# Fitting a helical minibinder to carbon monoxide dehydrogenase

How do you cover a broad, oily protein surface while also satisfying the backbone groups and charges scattered across it? That is the problem posed by this site on carbon monoxide dehydrogenase from Pseudomonadota, where hydrophobic helices meet glycine-rich strands and loops. The binder is a 66-residue miniprotein with two helices. All structures and binding outcomes here are computed predictions, not measurements.

Target sequence: MDMNGSQRIEASREAVYAGLNDVDVLRQCIPGCESIEKTSDTEMTAKVTLKIGPVKASFSGKVTLSDLDPPNGYTISGEGSGGMAGFAKGGAKVTLEADGDATILHYTVTADIGGKLAQLGSRLIDGTAKKLAGDFFSKFGEIVGGGAPAPEPEPTEGEKKGWLGKLMG

Starting binder: NPPPPSKVLSLITAFFLYLLFLFEALNEAVAYYLDEEGMSPEEVEERLEELVDELTEEFAEAMRRV

Predicted complex (target, then binder):
Amino acid sequence: MDMNGSQRIEASREAVYAGLNDVDVLRQCIPGCESIEKTSDTEMTAKVTLKIGPVKASFSGKVTLSDLDPPNGYTISGEGSGGMAGFAKGGAKVTLEADGDATILHYTVTADIGGKLAQLGSRLIDGTAKKLAGDFFSKFGEIVGGGAPAPEPEPTEGEKKGWLGKLMG
Amino acid sequence: NPPPPSKVLSLITAFFLYLLFLFEALNEAVAYYLDEEGMSPEEVEERLEELVDELTEEFAEAMRRV
Repeated sequence: MDMNGSQRIEASREAVYAGLNDVDVLRQCIPGCESIEKTSDTEMTAKVTLKIGPVKASFSGKVTLSDLDPPNGYTISGEGSGGMAGFAKGGAKVTLEADGDATILHYTVTADIGGKLAQLGSRLIDGTAKKLAGDFFSKFGEIVGGGAPAPEPEPTEGEKKGWLGKLMG
Repeated sequence: NPPPPSKVLSLITAFFLYLLFLFEALNEAVAYYLDEEGMSPEEVEERLEELVDELTEEFAEAMRRV
């Protein structure tokens, strides 16, 4: 799964970059967050308990930062420890481009999902997963952009078809 | 009300982590609905759409409070 977005932020790259990995922000933003700890300058772990329908489950996750080039960008990689039913892992690449006194934020997210959801990745279930990711990215872009929708994501050149790209285009 | 610029990158990290947790949680829900309750794939699909909407809105509300 590959998706991207961009947003204009009315602040300098340095001001935007300075807010990288504020654990208080993360703790407030992640529903069900039990703990978030920085294990080093480039690593942190989180534990979350989610109720989803009749199921209550706990998950652990690890995030690693790499390719740090302040104030221009960085890469996130992450993985959950997984549950009995499956796993998710992936990455995000973030770049900041100056536009006068403002910043153009570019981000690309990739995810690899296995387990029951992937095993049921019939055409019927693929529609749900595409809707989830699309709605999630759209909502995020609206909040960061102050209500302005992000431009439609464009596929990168090459193979662009994860489970999200299987619906008619 | 956009978030302060100083919080945007943390919001991206939160977004990425929550997306990973969301898919792991959906795996658990699918397993429960299929294996424990014996739901049809069609019933599971409808239930997942409802759960996704709920979880997406929870995250959006959390982001707005920051």

## 1. Ile12 to Phe and Leu34 to Glu

In the binder's first helix, Ile12 touches target Leu105 and Phe140, while Leu34 rests on target Leu120. What verdict would you give Phe and Glu in their places?

Favourable: predicted binding rises, and both are kept. Phe12 retains target Phe140 and reaches strand residues Ile76, Ala92, Val94, Tyr107 and Val109. Glu34 forms a salt bridge with target Arg123. Fuller packing, the charge pair or both could be responsible.

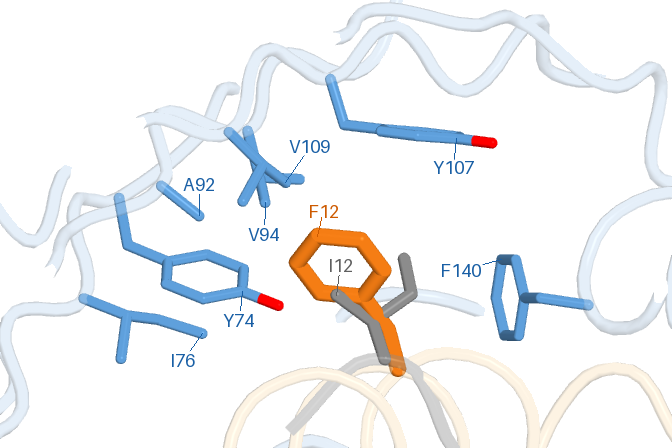
Ile12 to Phe, with the old side chain gray, the new one orange and target residues, including Ile76, Tyr107 and Phe140, blue. Here and below, any dashes link polar atoms that lie close in one sampled model; the discussion ignores those that don't recur across predictions.

## 2. Phe12 to Met and Asp53 to Tyr

Phe12 lies against the target's strands, and Asp53, in the second helix, sits near the like charge of target Asp135. Would this variant bind more weakly or more strongly than the best design so far?

More weakly, the prediction says. Met12 touches target Tyr107, Phe137 and Phe140 but gives up most strand contacts, and Tyr53 finds no lasting partner. Losing the ring probably outweighs any relief from repulsion.

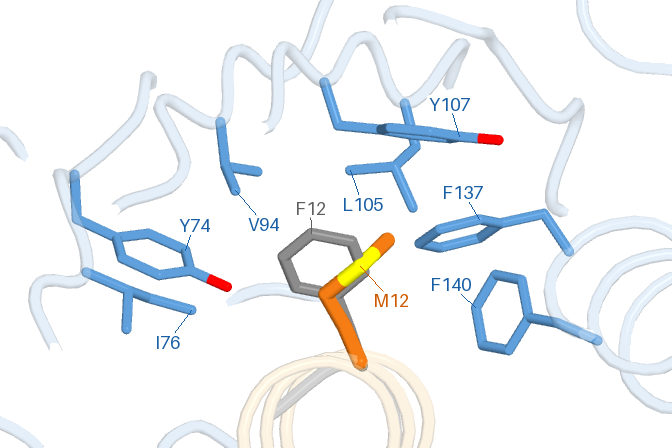
Phe12 to Met, near target Val94, Tyr107, Phe137 and Phe140.

## 3. Thr56 to Val and Met63 to Leu

Along the second helix, Thr56 meets target Phe136 and Lys139, and Met63 meets target Phe140 and Ile143. What happens if both are replaced?

Predicted binding increases, and the pair carries forward. Val56 lies against target Lys131, Leu132 and Asp135, and Leu63 against target Phe136 and Lys139. Both have shifted along the same target helix, so the binder may be seated better, although neither replacement is tested alone.

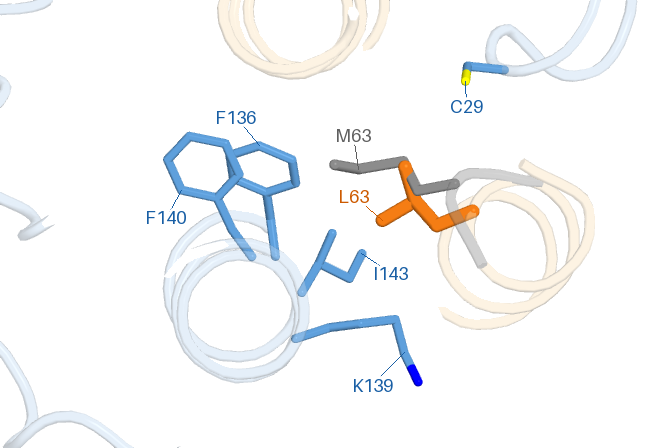
Met63 to Leu, beside target Phe136, Lys139, Phe140 and Ile143.

## 4. Pro5 to Ala and Leu17 to Met

Pro5, at the start of the first helix, touches target Ala11, Ala15 and Val16. Leu17 touches target Ile30 and Val63. True or false: replacing both leaves binding about equal?

False; the variant is predicted to bind better and becomes the best design so far. Ala5 keeps only target Ala15, while Met17 holds both old partners and adds target Ile36. Methionine's flexible reach may help, as might removing proline's backbone constraint.

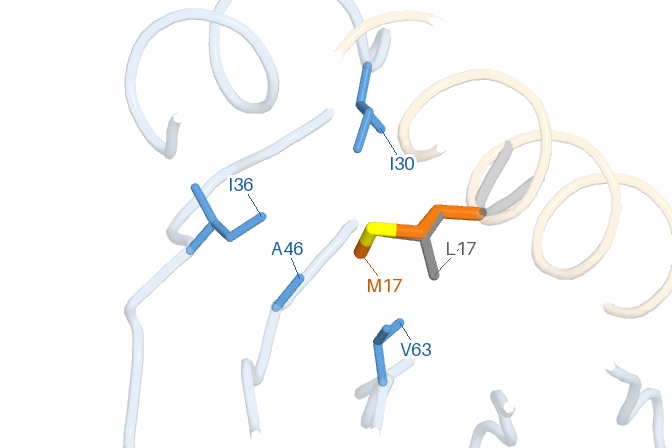
Leu17 to Met, among target Ile30, Ile36, Ala46 and Val63.

## 5. Leu11 to Met and Tyr33 to Arg

Leu11 nestles against target Phe136, Phe140 and Ile143, and Tyr33 covers target Pro54. Does this variant send binding up, down or nowhere?

Down, as modelled. Met11 retains only target Phe136, and Arg33 has no consistent contact. Both positions lose nonpolar packing, which plausibly explains the decline.

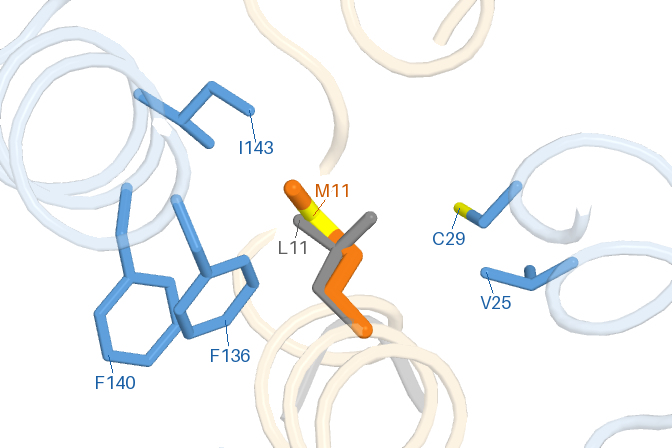
Leu11 to Met, near target Phe136, Phe140 and Ile143.

## 6. Leu22 to Met and Val56 to Thr

Leu22, midway along the first helix, touches target Thr128, and Val56 touches target Lys131, Leu132 and Asp135. How would you judge Met22 together with a return to Thr56?

Very unfavourable: predicted binding falls steeply. Met22 moves to target Leu132, and Thr56 keeps valine's partners. Elsewhere, binder Asn27 loses a hydrogen bond to the backbone of target Phe87. A hydroxyl beside leucine may be costly, but the local contacts do not explain so large a drop.

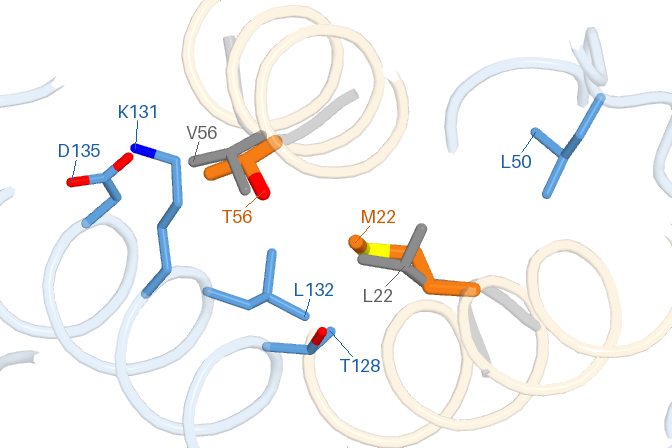
Val56 to Thr and Leu22 to Met, with target Thr128, Lys131, Leu132 and Asp135.

## 7. Glu24 to Pro and Pro41 to Glu

Glu24, within the first helix, contacts target Phe59, Gly80 and Ala88. Pro41, early in the second, contacts target Leu120. Should exchanging them weaken binding or strengthen it?

It is predicted to weaken it greatly. Pro24 touches target Phe59, Gly86 and Phe87, and Glu41 touches target Leu124. Proline cannot donate a backbone hydrogen bond and probably distorts the long helix, consistent with contacts lost as far away as binder Ala5 and Val8.

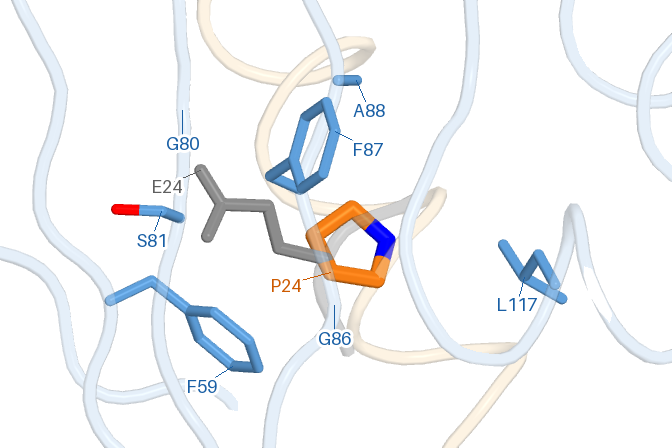
Glu24 to Pro, beside target Phe59, Gly86, Phe87 and Ala88.

## 8. Phe15 to Val and Phe23 to Tyr

Phe15 sits among target Met3, Leu132, Ala133, Phe136 and Phe137. Two turns along, Phe23 meets target Ile113, Leu117, Ile125 and Thr128. Suppose both change: what becomes of binding?

Computed binding decreases sharply. Val15 touches only target Phe136, Phe137 and Phe140. Tyr23 shifts toward target Met1, Ala88 and Ala111 and hydrogen-bonds to the backbone of Ala129. That bond apparently cannot pay for removing one ring and relocating another.

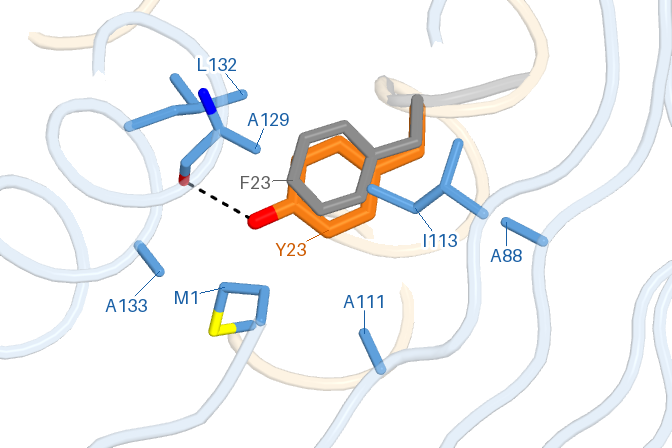
Phe23 to Tyr, among target Met1, Ala111, Ile113 and Ala129.

## 9. Ala14 to Ile and Leu19 to Phe

On the first helix, Ala14 touches target Ile30, and Leu19 touches target Ala129 and Leu132. Is it true that this variant binds about as well as the best design so far?

No, its predicted binding is far worse. Ile14 adds target Val25, Leu26 and Cys29, and Phe19 adds target Met1, Met3 and Ala111. However, binder Phe12 and Phe16 lose some strand contacts, suggesting that the extra bulk wedges the helix out of position.

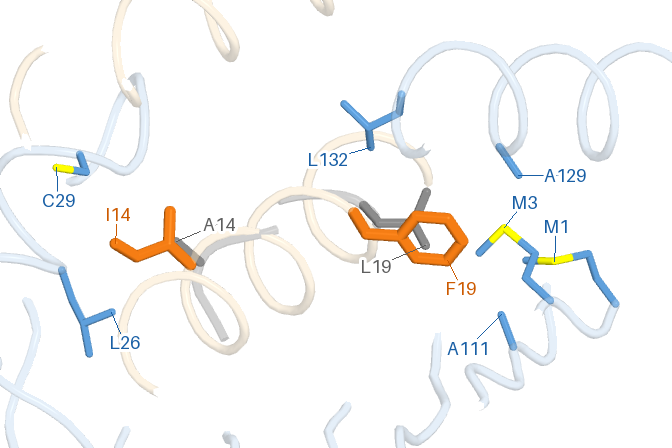
Leu19 to Phe and Ala14 to Ile, with target Met1, Met3, Leu26 and Cys29.

## 10. Leu9 to Asp and Glu24 to Lys

Leu9 tucks against target Val16, Leu20 and Tyr74, while Glu24 meets target Phe59, Gly80 and Ala88. Up, down or flat for binding?

Far down, by prediction. Asp9 keeps the same neighbours and hydrogen-bonds to target Tyr74, while Lys24 bonds to the backbone of target Gly82 and Gly86. Stripping water from a carboxylate in an oily pocket probably costs more than these bonds return, though the charge reversal at position 24 may contribute.

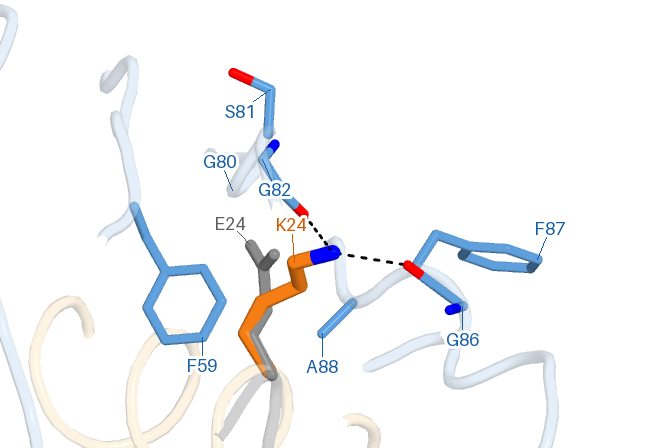
Glu24 to Lys, near target Phe59, Gly82, Gly86 and Phe87.

## 11. Leu20 to Asn and Val30 to Trp

Binder Leu20 lies across target Gly78, Ala88 and Lys89, and Val30 against target Lys116, Leu117 and Leu120. What is your verdict on these replacements?

Unfavourable; expected binding drops. Trp30 adds target Gly121 and Leu124, but Asn20 trades leucine's partners for target Phe87 alone. A polar amide is probably a poorer cover for these strands, and the large indole may bring its own strain.

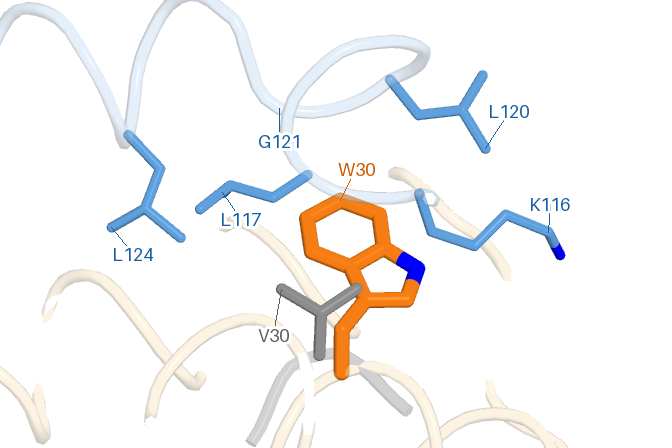
Val30 to Trp, against target Lys116, Leu117, Leu120, Gly121 and Leu124.

## 12. Leu26 to Phe and Glu28 to Phe

Binder Leu26 touches target Ile52, Leu117 and Thr128. Glu28 contacts target Ala57, Phe59 and Gly83 and hydrogen-bonds to the backbone of Met84 and Ala85. Would two new rings make binding weaker or stronger?

Weaker, according to the model. Phe26 adds target Leu124, but Phe28 keeps only target Ala57 and Phe59. A phenyl ring cannot replace glutamate's hydrogen bonds, so releasing the loop is a likely cause.

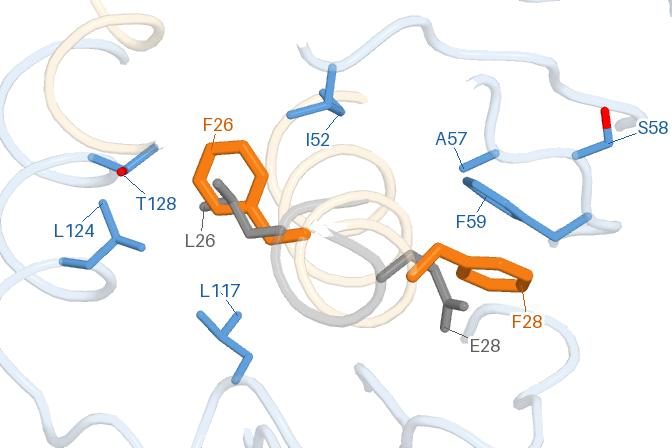
Glu28 to Phe and Leu26 to Phe, with target Ile52, Ala57, Phe59 and Leu124.

## 13. Pro4 to Arg and Val8 to Ala

Pro4, in the binder's opening loop, only grazes target Ile143. Val8 contacts target Ile9, Val16, Phe140 and Val144. What does replacing both do to binding?

Predicted binding increases, and both replacements stay. Arg4 settles against target Ile143, while Ala8 keeps target Ile9 and Phe140. Binder Leu9 gains target Leu96, and binder Thr13 gains target Ile76. The smaller alanine may let the helix sit closer, though arginine could equally supply the benefit.

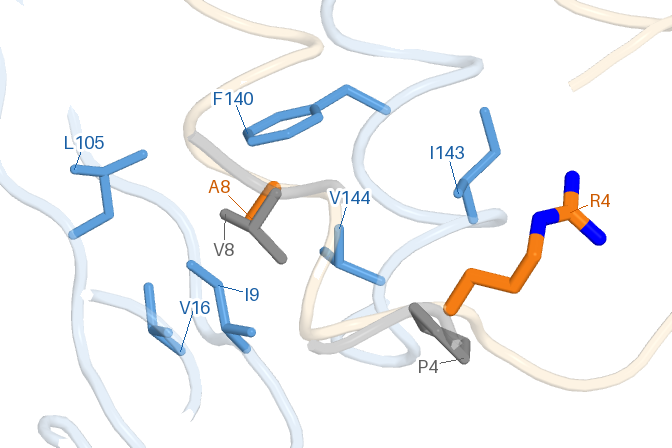
Val8 to Ala and Pro4 to Arg, near target Ile9, Phe140 and Ile143.

## 14. Glu24 to Asp and Val52 to Glu

Glu24 now touches target Phe59 and Ala88, and Val52, on the second helix, touches target Thr128. True or false: this variant roughly matches the best design so far?

False; it is predicted to bind worse. The shorter Asp24 loses target Ala88, while Glu52 hydrogen-bonds to target Thr128 and forms a salt bridge with Lys131. Aspartate's limited reach and poorer fit in helices may outweigh those gains.

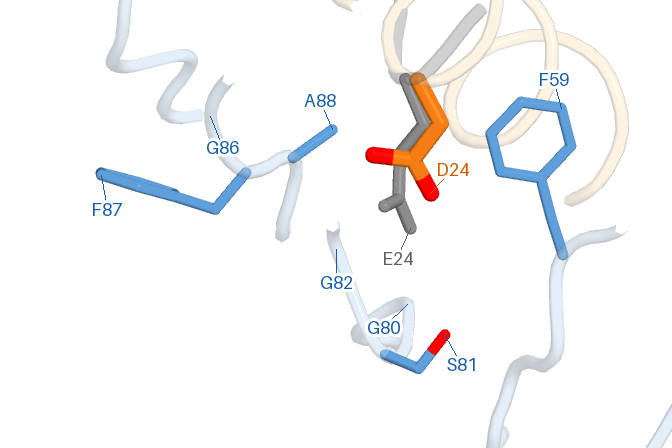
Glu24 to Asp, beside target Phe59, Gly80 and Ala88.

## 15. Leu22 to Ser and Glu58 to Arg

Leu22 rests on target Thr128, and Glu58, on the second helix, on target Pro31. Does binding go up, go down or stay flat?

It stays about flat in the prediction, and neither replacement is kept. Ser22 merely brushes target Leu50 and Leu132. Arg58 retains target Pro31 and hydrogen-bonds to the backbone of Lys51. Either both changes matter little, or a loss and a gain cancel.

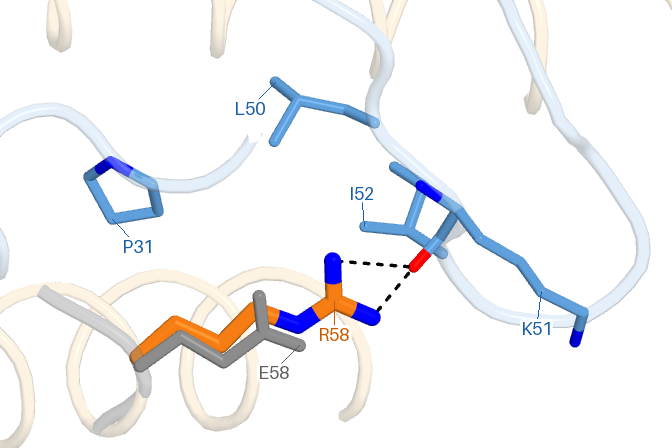
Glu58 to Arg, near target Pro31, Leu50, Lys51 and Ile52.

## 16. Thr13 to Val and Ala14 to Phe

Thr13 hydrogen-bonds to target Asn21 and touches Leu26 and Ile76. Ala14 makes only glancing contact with target Leu26, Cys29 and Ile30. How would you rate this pair of replacements?

Strongly unfavourable for predicted binding. Val13 keeps only target Leu26, having no hydroxyl for the hydrogen bond. Phe14 presses on target Cys29, Ile30 and Pro31, while binder Ala8 and Leu9 lose contacts. Crowding and the missing bond are both plausible causes.

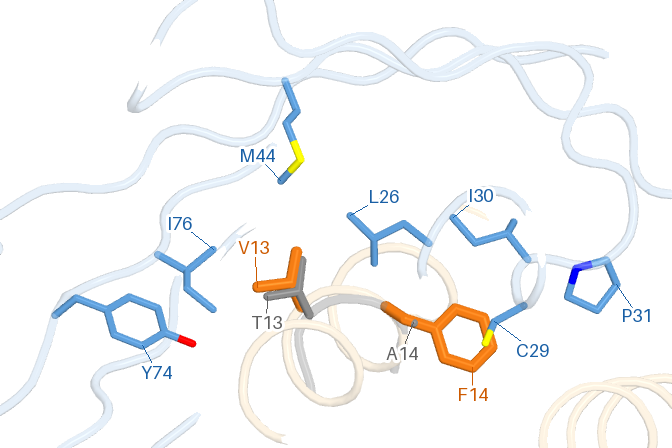
Thr13 to Val and Ala14 to Phe, with target Leu26, Cys29, Ile30 and Pro31.

## 17. Ala14 to Val and Phe16 to Gln

Ala14 skims target Leu26, Cys29 and Ile30. Phe16 spreads over the target's strands, covering Ile76 through Gly78, Gly90 through Ala92, and Val109. Is this variant a weaker or a stronger binder?

It is expected to be weaker, and is set aside. Val14 meets alanine's neighbours more firmly, but Gln16 retains only target Gly91. Glycine-rich strands offer a flat surface that probably suits an aromatic ring better than a flexible amide.

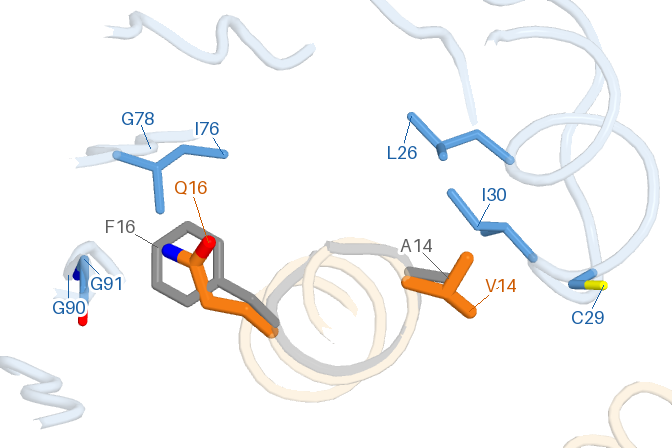
Phe16 to Gln and Ala14 to Val, with target Leu26, Ile30, Gly78 and Gly91.

## What this target wants from a binder

The best design overall is variant 13, predicted to bind far better than the start, with a confidently modelled interface. It carries Pro4 to Arg, Pro5 to Ala, Val8 to Ala, Ile12 to Phe, Leu17 to Met, Leu34 to Glu, Thr56 to Val and Met63 to Leu.

Final binder: NPPRASKALSLFTAFFMYLLFLFEALNEAVAYYEDEEGMSPEEVEERLEELVDELVEEFAEALRRV

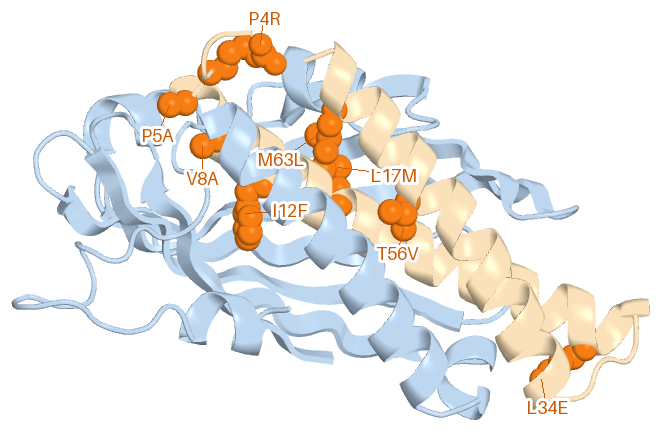
The final complex, with the target pale blue, the binder pale orange and side chains that differ from the start as orange spheres.

Because replacements come in pairs, individual preferences remain inferences. The predictions favor a largely hydrophobic first helix carrying most of the interface: Phe12 and Phe16 on the target's strands, Phe15 and Phe23 toward its helices, leucines at 9, 11, 19 and 20, and methionine at 17. Small residues suit positions 8 and 14. The second helix adds nonpolar support through Val56, Phe59 and Leu63.

They favor polar residues where partners are within reach. Binder Thr13 bonds to target Asn21, and binder Ser10, Asn27 and Glu28 bond to the target's backbone. In the final model, binder Glu34 and Asp35 both pair with target Lys116. Glutamate also remains the choice at position 24, where every variant with a replacement fares worse.

The predictions argue against a charge at binder position 9, proline in mid-helix, extra bulk at 14, and giving up the rings at 12, 15 or 16. New contacts are a poor trade when they come at the expense of the packing and hydrogen bonds that already seat the first helix.